User: The target is a winged helix-turn-helix domain-containing protein from Lactococcus.

Target sequence: MIQRLKYSMIWIRNEVLMMGKISQSDRILQFIKEKGSITRLQAANEVGAFELSARIVELEREGYTFIKEPIKVKNRYGDTVRVMQYSLFGE

Starting nanobody, numbered sequentially: QVQLQESGGGLVQPGGSLRLSCAASGSVSISDNAGWYRQAPGKQRELVAAILSDGRTHYADSVKGRFTISRDNAKNTVYLQMNSLKPEDTAVYYCTAYVVRSGSRYWGQGTQVTVSS

Folding the sequences together gives this model.
């Protein structure tokens, strides 16, 4: 009884984790298709994704190809910072 | 049936120039994302140049300042202008197109570029 519940809880946790990753990756991909590109600042602010580079690697493993270009942007304090811009080349 | 056809390859001396063309036919369009890959013997295929649907371009570091990608949407053709060619540029060059709406990627059959004295 307790062991069956433990396995059910582990299975449910893994399902929720997997759904969360897919949802962020799908939102990132949709954002890029609509806006042309994404940076980690946009991912955090617009998509709620705080690990953009990891999501891009996962998408690359699924067969997507990205153009990665360092660009300069202003942060919220007015400082110029370099961030990676990701654009979709194809799948 | 060939949907992307490269042309313009050949033998050229170091410092020379070549212009590659990639004509698309049938239902294949180069107006979304298009690009050029190359593969030298014993090496992995590498992205050389890309042009995106919004007109942004991207180049491998090894070709920046020497190669220029462009396209003519009316002719459904993408070009690679290759200047200041080096022996290290010797490879088969492949045209590719990605159609965003359908999610389909297309490849040409390749054209040989040989840079040698």
């Amino acid at each position: 009884m307790i062991q069956r519940l433990k396995y059910s809880m582990i299975w449910i946790r893994n399902e929720v984790l997997m759904m969360g990753k897919i949802s962020q990756s799908d939102r990132i991909l949709q954002f890029i298709k609509e806006k042309g590109s994404i940076t980690r600042l946009q991912a955090a602010n617009e998509v709620g994704a705080f690990e953009l580079s990891a999501r891009i690697v996962e998408l690359e493993r699924e067969g997507y190809t990205f153009i990665k270009e360092p660009i300069k942007v202003k942060n919220r304090y007015g400082d110029t910072v370099r961030v990676m811009q990701y654009s979709l080349f194809g799948e | 049936q060939v949907q992307l056809q490269e042309s313009g390859g050949g033998l050229v001396q170091p410092g020379g120039s070549l212009r590659l063309s990639c004509a698309a036919s049938g239902s294949v369009s180069i107006s979304d994302n298009a690009g050029w890959y190359r593969q030298a013997p014993g090496k992995q295929r590498e992205l050389v140049a890309a042009i995106l649907s919004d007109g942004r371009t991207h180049y491998a570091d090894s070709v920046k300042g020497r190669f220029t990608i462009s396209r003519d949407n009316a002719k459904n053709t993408v070009y690679l202008q290759m200047n200041s060619l080096k022996p290290e540029d010797t490879a088969v060059y492949y045209c590719t197109a990605y159609v965003v709406r359908s999610g389909s990627r297309y490849w040409g059959q390749g054209t040989q570029v040989t840079v040698s004295s």

Advisor: Every structure and binding change here is a computed prediction, not an observation.

User: The binder's R56, in CDR2, hydrogen-bonds to target Q85, S87 and the backbone of G36. By your best estimate, does R56L strengthen, weaken or preserve binding?

Advisor: Weakens, by this estimate, so the starting design remains the incumbent. The mutant has no reliable docking position. Leucine cannot make arginine's hydrogen bonds, and in this sequence nothing appears to compensate.

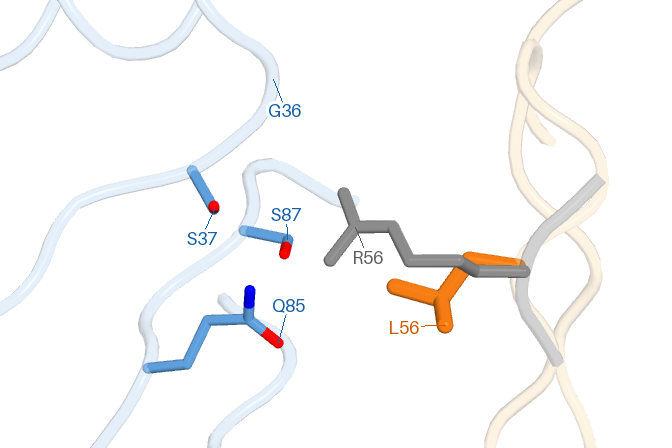
R56L overlaid on the earlier pose near target G36, S37, Q85 and S87, with the old side chain gray, the new one orange and target residues blue. Dashes in these pictures mark polar contacts in a single prediction; the discussion ignores those that don't recur across predictions.

User: Y98, in the binder's CDR3, rests against target F89, G90 and E91. Which direction does affinity move with Y98N?

Advisor: Downward, in the prediction, and the binding arrangement becomes uncertain. A small polar amide probably cannot cover the surface that the tyrosine ring does.

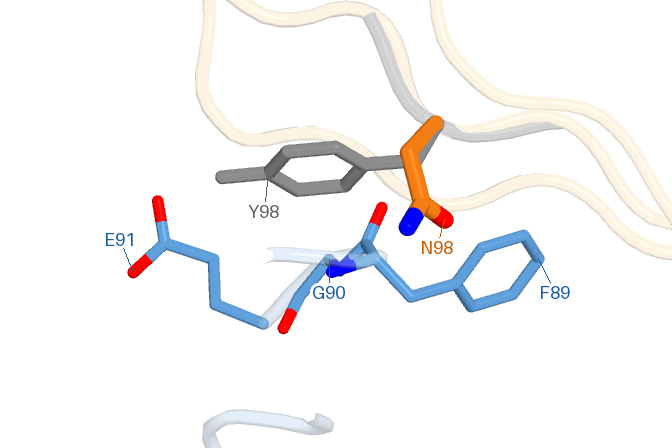
Y98N overlaid on the earlier pose, with target F89, G90 and E91.

User: The binder's R101, also in CDR3, has no lasting contact with the target. Report the expected outcome of R101P.

Advisor: Likely impaired relative to the incumbent, with no dependable placement on the target. Contacts don't explain this, though proline restricts the backbone and might reshape the loop.

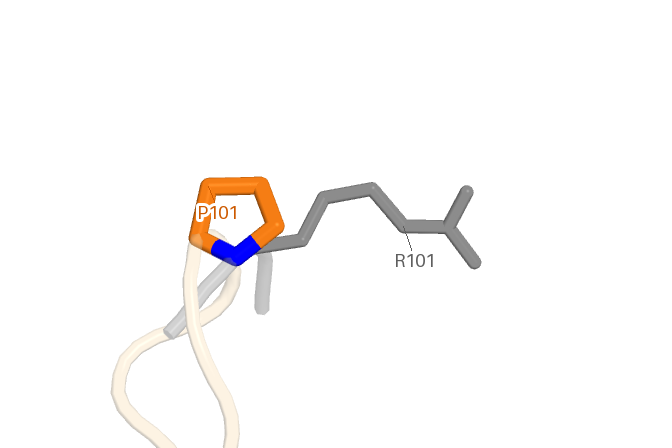
R101P overlaid on the earlier pose, with no target residue close enough to draw.

User: G35, in the binder's CDR1, just grazes target F89. Any binding benefit from G35I?

Advisor: None. It's a predicted liability, and no convincing complex emerges. Glycine has no side chain, so a branched isoleucine may crowd the space that F89 occupies.

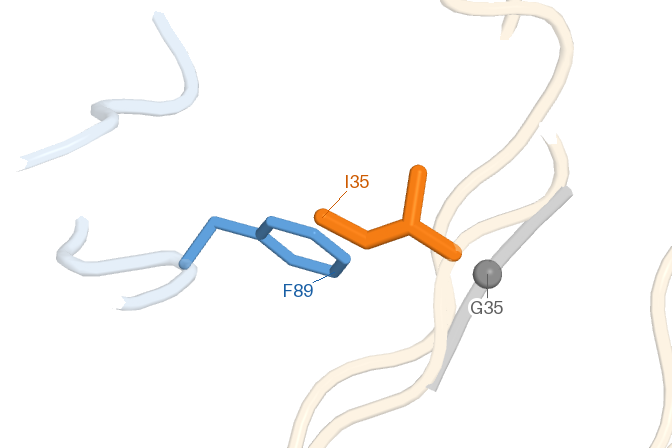
G35I overlaid on the earlier pose, with target F89.

User: The binder's N33, in CDR1, lies against target F89 and hydrogen-bonds to the backbone of L88 and F89. Its G103, in CDR3, brushes target E91. Assess whether N33H+G103N is likely to gain or lose affinity.

Advisor: Likely to lose affinity, and the docking is unresolved. Histidine may miss the backbone bonds that asparagine's amide makes, or the loop may need glycine's flexibility. The two swaps cannot be judged separately.

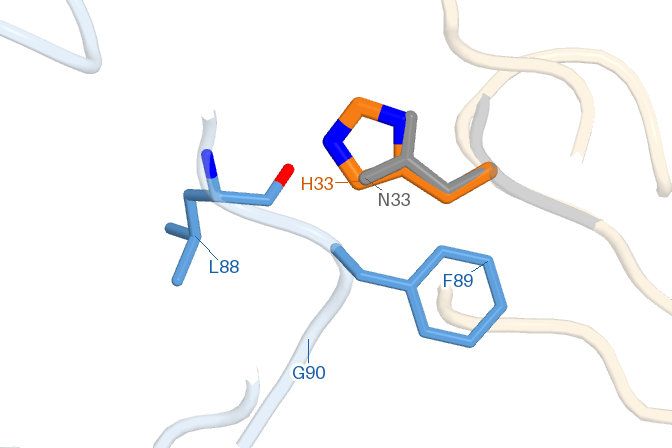
N33H overlaid on the earlier pose, with target L88, F89 and G90.

User: The binder's Y98 still covers target F89, G90 and E91. What is your estimate for Y98K?

Advisor: It weakens binding, by this estimate, leaving no trustworthy pose. Lysine could in principle pair with target E91, but its thin, flexible chain seems a poor substitute for a flat ring.

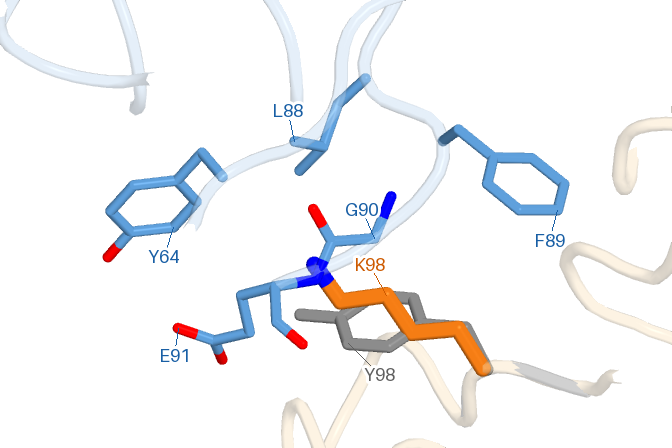
Y98K overlaid on the earlier pose, with target Y64, L88, F89, G90 and E91.

User: Which way does affinity move with Y98M, at that same contact?

Advisor: Downward, as computed, again without a settled binding position. Methionine is hydrophobic, so greasiness alone appears insufficient. Tyrosine's shape, and perhaps its hydroxyl, seem to matter.

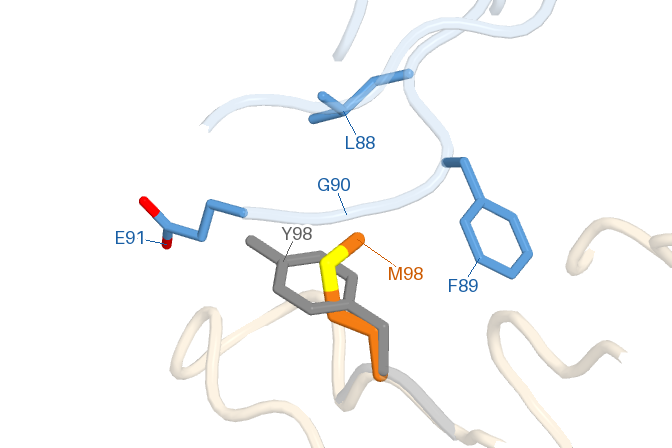
Y98M overlaid on the earlier pose, with target L88, F89, G90 and E91.

User: A34, in the binder's CDR1, makes only glancing contact with target F89. Report the expected outcome of A34T.

Advisor: Likely improved, and this mutant becomes the incumbent. T34 itself still only skims F89, but contacts shift elsewhere. The binder's R105 gains a hydrogen bond to the target's F89 backbone, while binder N33 loses its bond to that backbone and binder R56 loses its bond to target G36. The larger, branched threonine may subtly change how the loops sit, although the contacts don't explain the net gain.

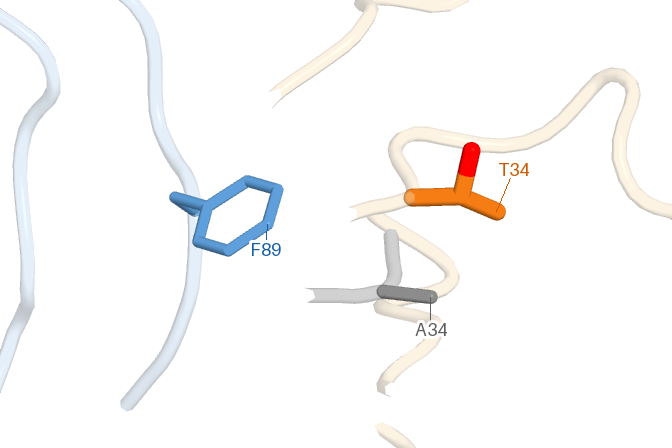
A34T, with target F89.

User: In this incumbent, the binder's R56 leans on target Q85 and hydrogen-bonds to Q85 and S87. Any binding benefit from R56L?

Advisor: Yes, a large predicted benefit, so the incumbent now carries A34T+R56L. L56 nestles against target E69, I71 and Q85, and the binder's D54 gains a hydrogen bond to Q85. Leucine plausibly suits I71 and the nonpolar stems of the other two side chains, while D54 takes over the polar role.

The same swap is predicted to hurt the starting design, and only A34T separates the two cases. With T34, the arginine has already lost its bond to target G36, which may make it easier to replace.

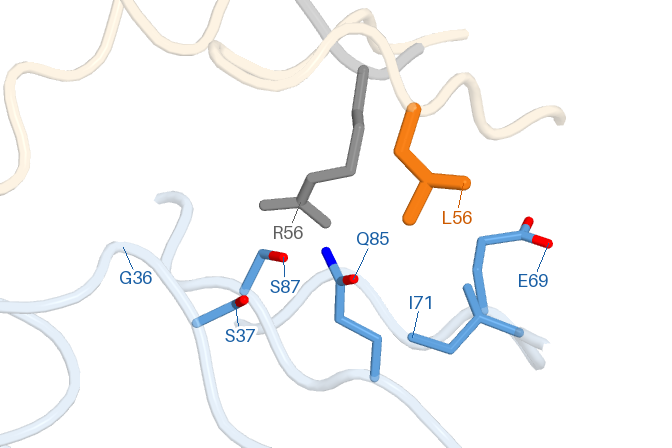
R56L, with target G36, S37, E69, I71, Q85 and S87.

User: The binder's L56 touches target E69, I71 and Q85. Its Y98 now spans target L88 through E91 and hydrogen-bonds to E91. Assess L56D+Y98L for gain or loss.

Advisor: Likely to lose a great deal of affinity, with no credible docking. Aspartate would put a negative charge near target E69 and remove a hydrophobic contact, while leucine lacks tyrosine's ring and hydroxyl. Either swap could be responsible.

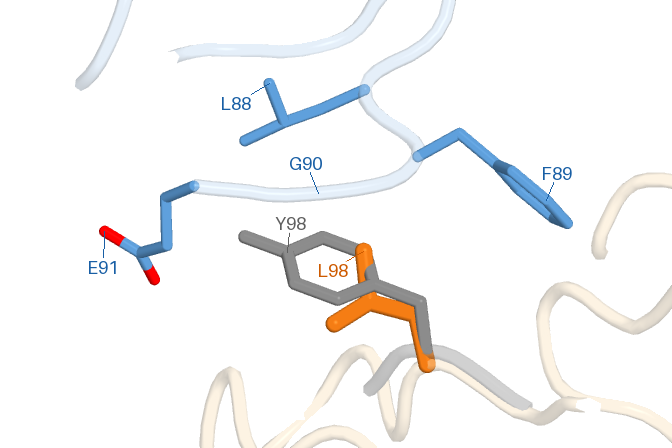
Y98L overlaid on the earlier pose, with target L88, F89, G90 and E91.

User: With the binder's Y98 making those same contacts, does Y98R strengthen, weaken or preserve binding?

Advisor: Weakens it sharply, by this estimate, and the complex is poorly defined. As with lysine, the chance of a salt bridge to target E91 apparently does not make up for losing the aromatic ring.

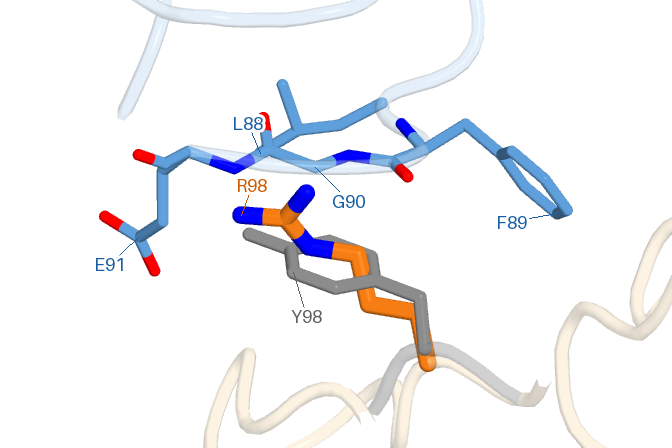
Y98R overlaid on the earlier pose, with target L88, F89, G90 and E91.

User: R105, in the binder's CDR3, hydrogen-bonds to the target's F89 backbone. Which direction does affinity move with R105V?

Advisor: Steeply downward, in the prediction, with no reliable pose. Valine's short, nonpolar side chain offers no hydrogen-bonding group, which probably costs the binder this attachment.

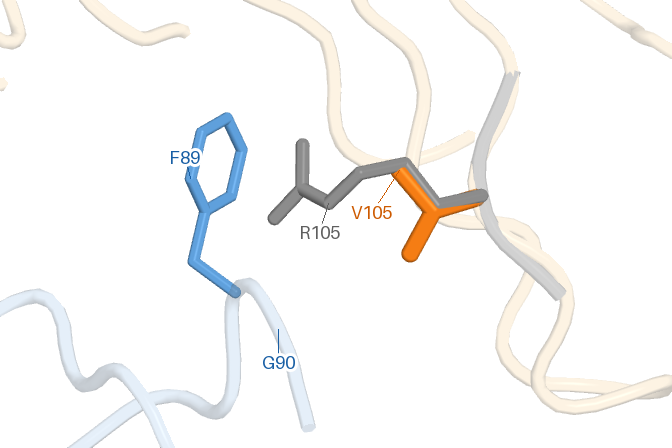
R105V overlaid on the earlier pose, with target F89 and G90.

User: The binder's D32, in CDR1, has no persistent target contact, and its R105 bonds to the target's F89 backbone. Report the expected outcome of D32N+R105Q.

Advisor: Likely improved, and both swaps join A34T+R56L in the incumbent. N32 makes no regular contact either, while Q105 keeps the backbone hydrogen bond. That suggests position 105 needs reach and a polar tip rather than a positive charge. The contacts don't account for the gain, and neither swap can take the credit alone.

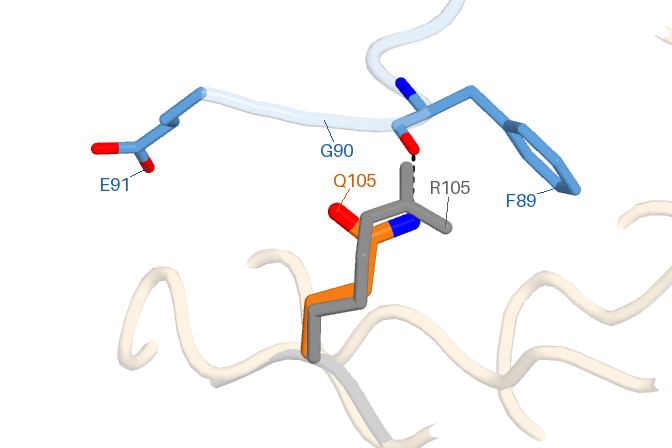
R105Q, with target F89, G90 and E91.

User: S104, in the binder's CDR3, makes no consistent contact with the target. Any binding benefit from S104V?

Advisor: No predicted benefit, no harm, so the incumbent keeps its serine. Valine also stays clear of the target, which is probably why the change in polarity matters little.

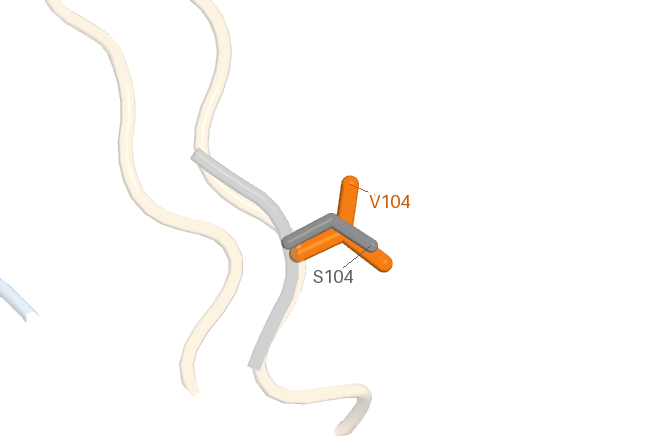
S104V, with no target residue close enough to draw.

User: The binder's N33 touches target F89 and bonds to the L88 backbone. Its Y98 lies along target L88 through E91, bonding to E91. Assess whether N33T+Y98H gains or loses affinity.

Advisor: Likely to lose heavily, with no clear binding arrangement. Threonine may be too short to reach the backbone, and histidine, though aromatic, is smaller than tyrosine and may fall short of E91. Their separate effects are unknown.

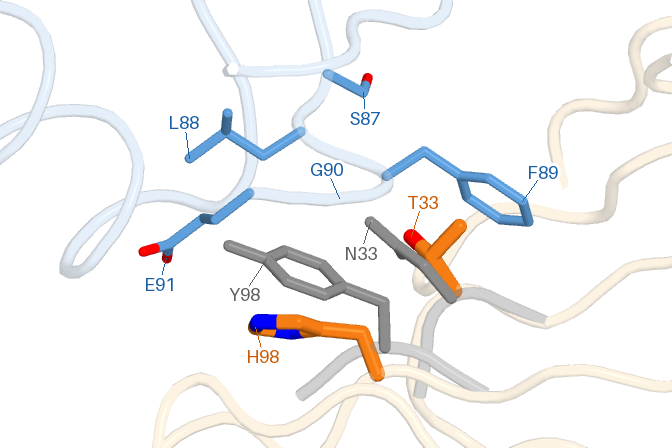
N33T+Y98H overlaid on the earlier pose, with target S87, L88, F89, G90 and E91.

User: L52, in the binder's CDR2, sits against target I67 and S87. What is your best estimate for L52R?

Advisor: It greatly weakens binding, by this estimate. R52 does form hydrogen bonds to target Q85 and S87, but it gives up leucine's contact with I67. The binder's D54 also loses its bond to Q85, and its L56 loses contact with I71 and Q85. The long, charged arginine seems to displace its neighbors, so its new bonds cost more than they bring.

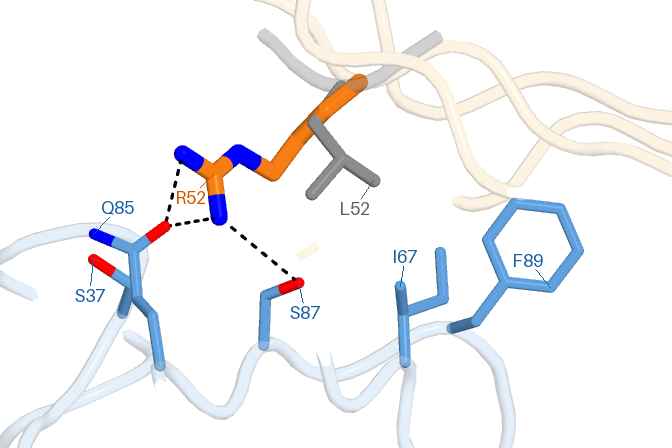
L52R, with target S37, I67, Q85, S87 and F89.

User: S31, in the binder's CDR1, has no stable target contact. Which direction does affinity move with S31G?

Advisor: Nowhere; predicted affinity stays about where it is, and the incumbent stands. Glycine makes no lasting contact either, and the loop seems to tolerate the extra flexibility.

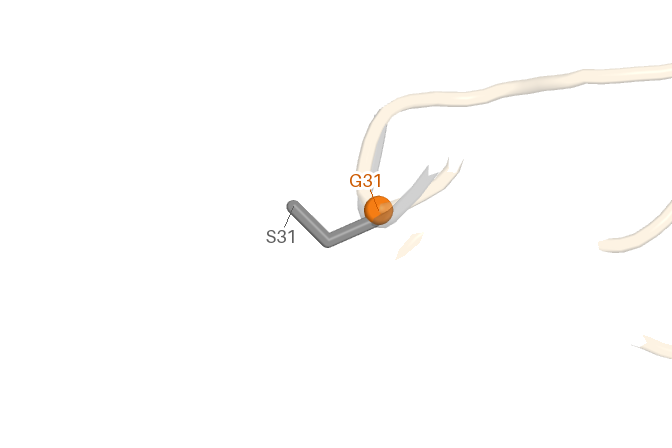
S31G, with no target residue close enough to draw.

User: The binder's N33 still meets target F89 and bonds to the L88 backbone. Report the expected outcome of N33Y.

Advisor: Likely much impaired, and the mutant cannot be placed with any certainty. Tyrosine is probably too bulky for a site where a compact amide reaches the target's backbone. This single swap supports a preference for asparagine that the earlier double mutants could only suggest.

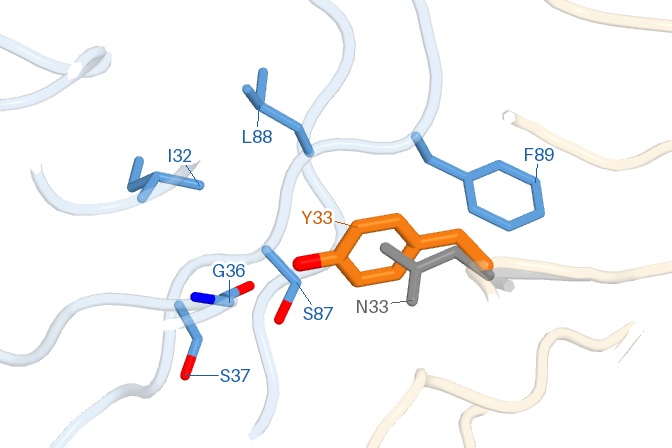
N33Y overlaid on the earlier pose, with target I32, G36, S37, S87, L88 and F89.

User: A50, in the binder's CDR2, touches target I67 and F89, and its Q105 bonds to the target's F89 backbone. Any binding benefit from A50P+Q105R?

Advisor: None. It's a severe predicted liability, with no well-defined complex. Arginine at 105 makes that same bond in earlier incumbents, so proline is the likelier cause, perhaps by distorting the strand beneath I67 and F89. No mutant isolates it, however.

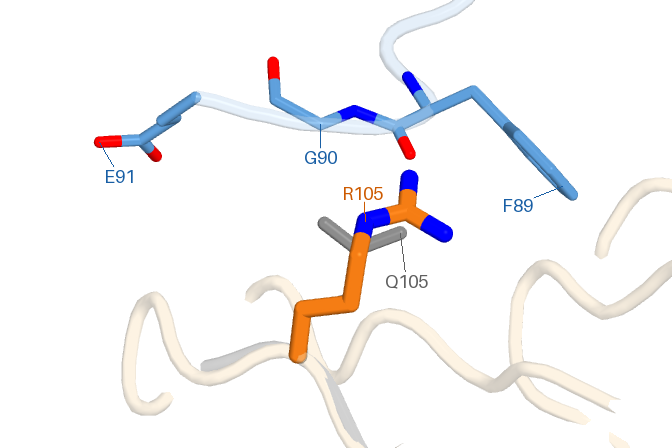
Q105R overlaid on the earlier pose, with target F89, G90 and E91.

User: Which design comes out best overall?

Advisor: The incumbent carrying D32N+A34T+R56L+R105Q. It is predicted to bind far better than the starting design, and its interface is modelled with confidence.

Its sequence: QVQLQESGGGLVQPGGSLRLSCAASGSVSISNNTGWYRQAPGKQRELVAAILSDGLTHYADSVKGRFTISRDNAKNTVYLQMNSLKPEDTAVYYCTAYVVRSGSQYWGQGTQVTVSS

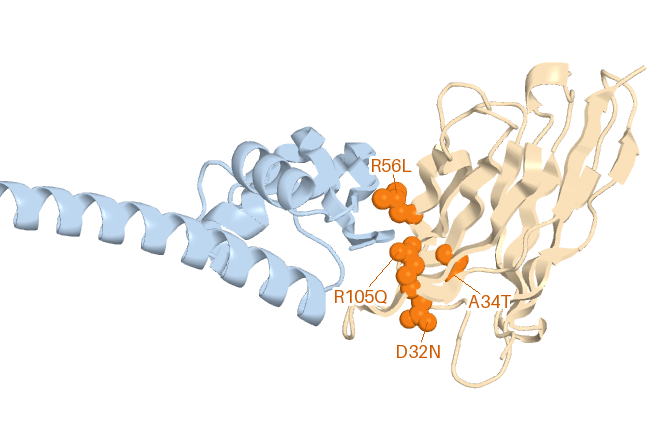
The whole final complex, with the target pale blue, the binder pale orange and side chains that differ from the start as orange spheres.

User: What does this target want from a binder?

Advisor: The predictions favor a close fit around target F89, which is surrounded by binder N33, Y37, L47, A50, T96 and Y98. They favor tyrosine at 98, covering target L88 through E91 and bonding to E91. They also favor polar side chains that reach the target's backbone: a compact asparagine at 33 for L88, and a long one such as glutamine at 105 for F89. Nearby, binder position 35 does better as glycine than isoleucine, and 34 as threonine than alanine.

Across target I67, E69, I71, Q85 and S87, the predictions favor leucines at binder 52 and 56, the latter only with T34 present. Binder D54 and H58 supply hydrogen bonds to target Q85 and E69, and binder V100 adds contact with target I32 and K33, though none of those three is varied here.

The swaps to avoid are those that replace the binder's Y98, add bulk at 33 or 35, put arginine at 52 or valine at 105, or introduce proline at 101 and possibly 50. Binder positions 31 and 104 tolerate the changes tried, with no predicted gain.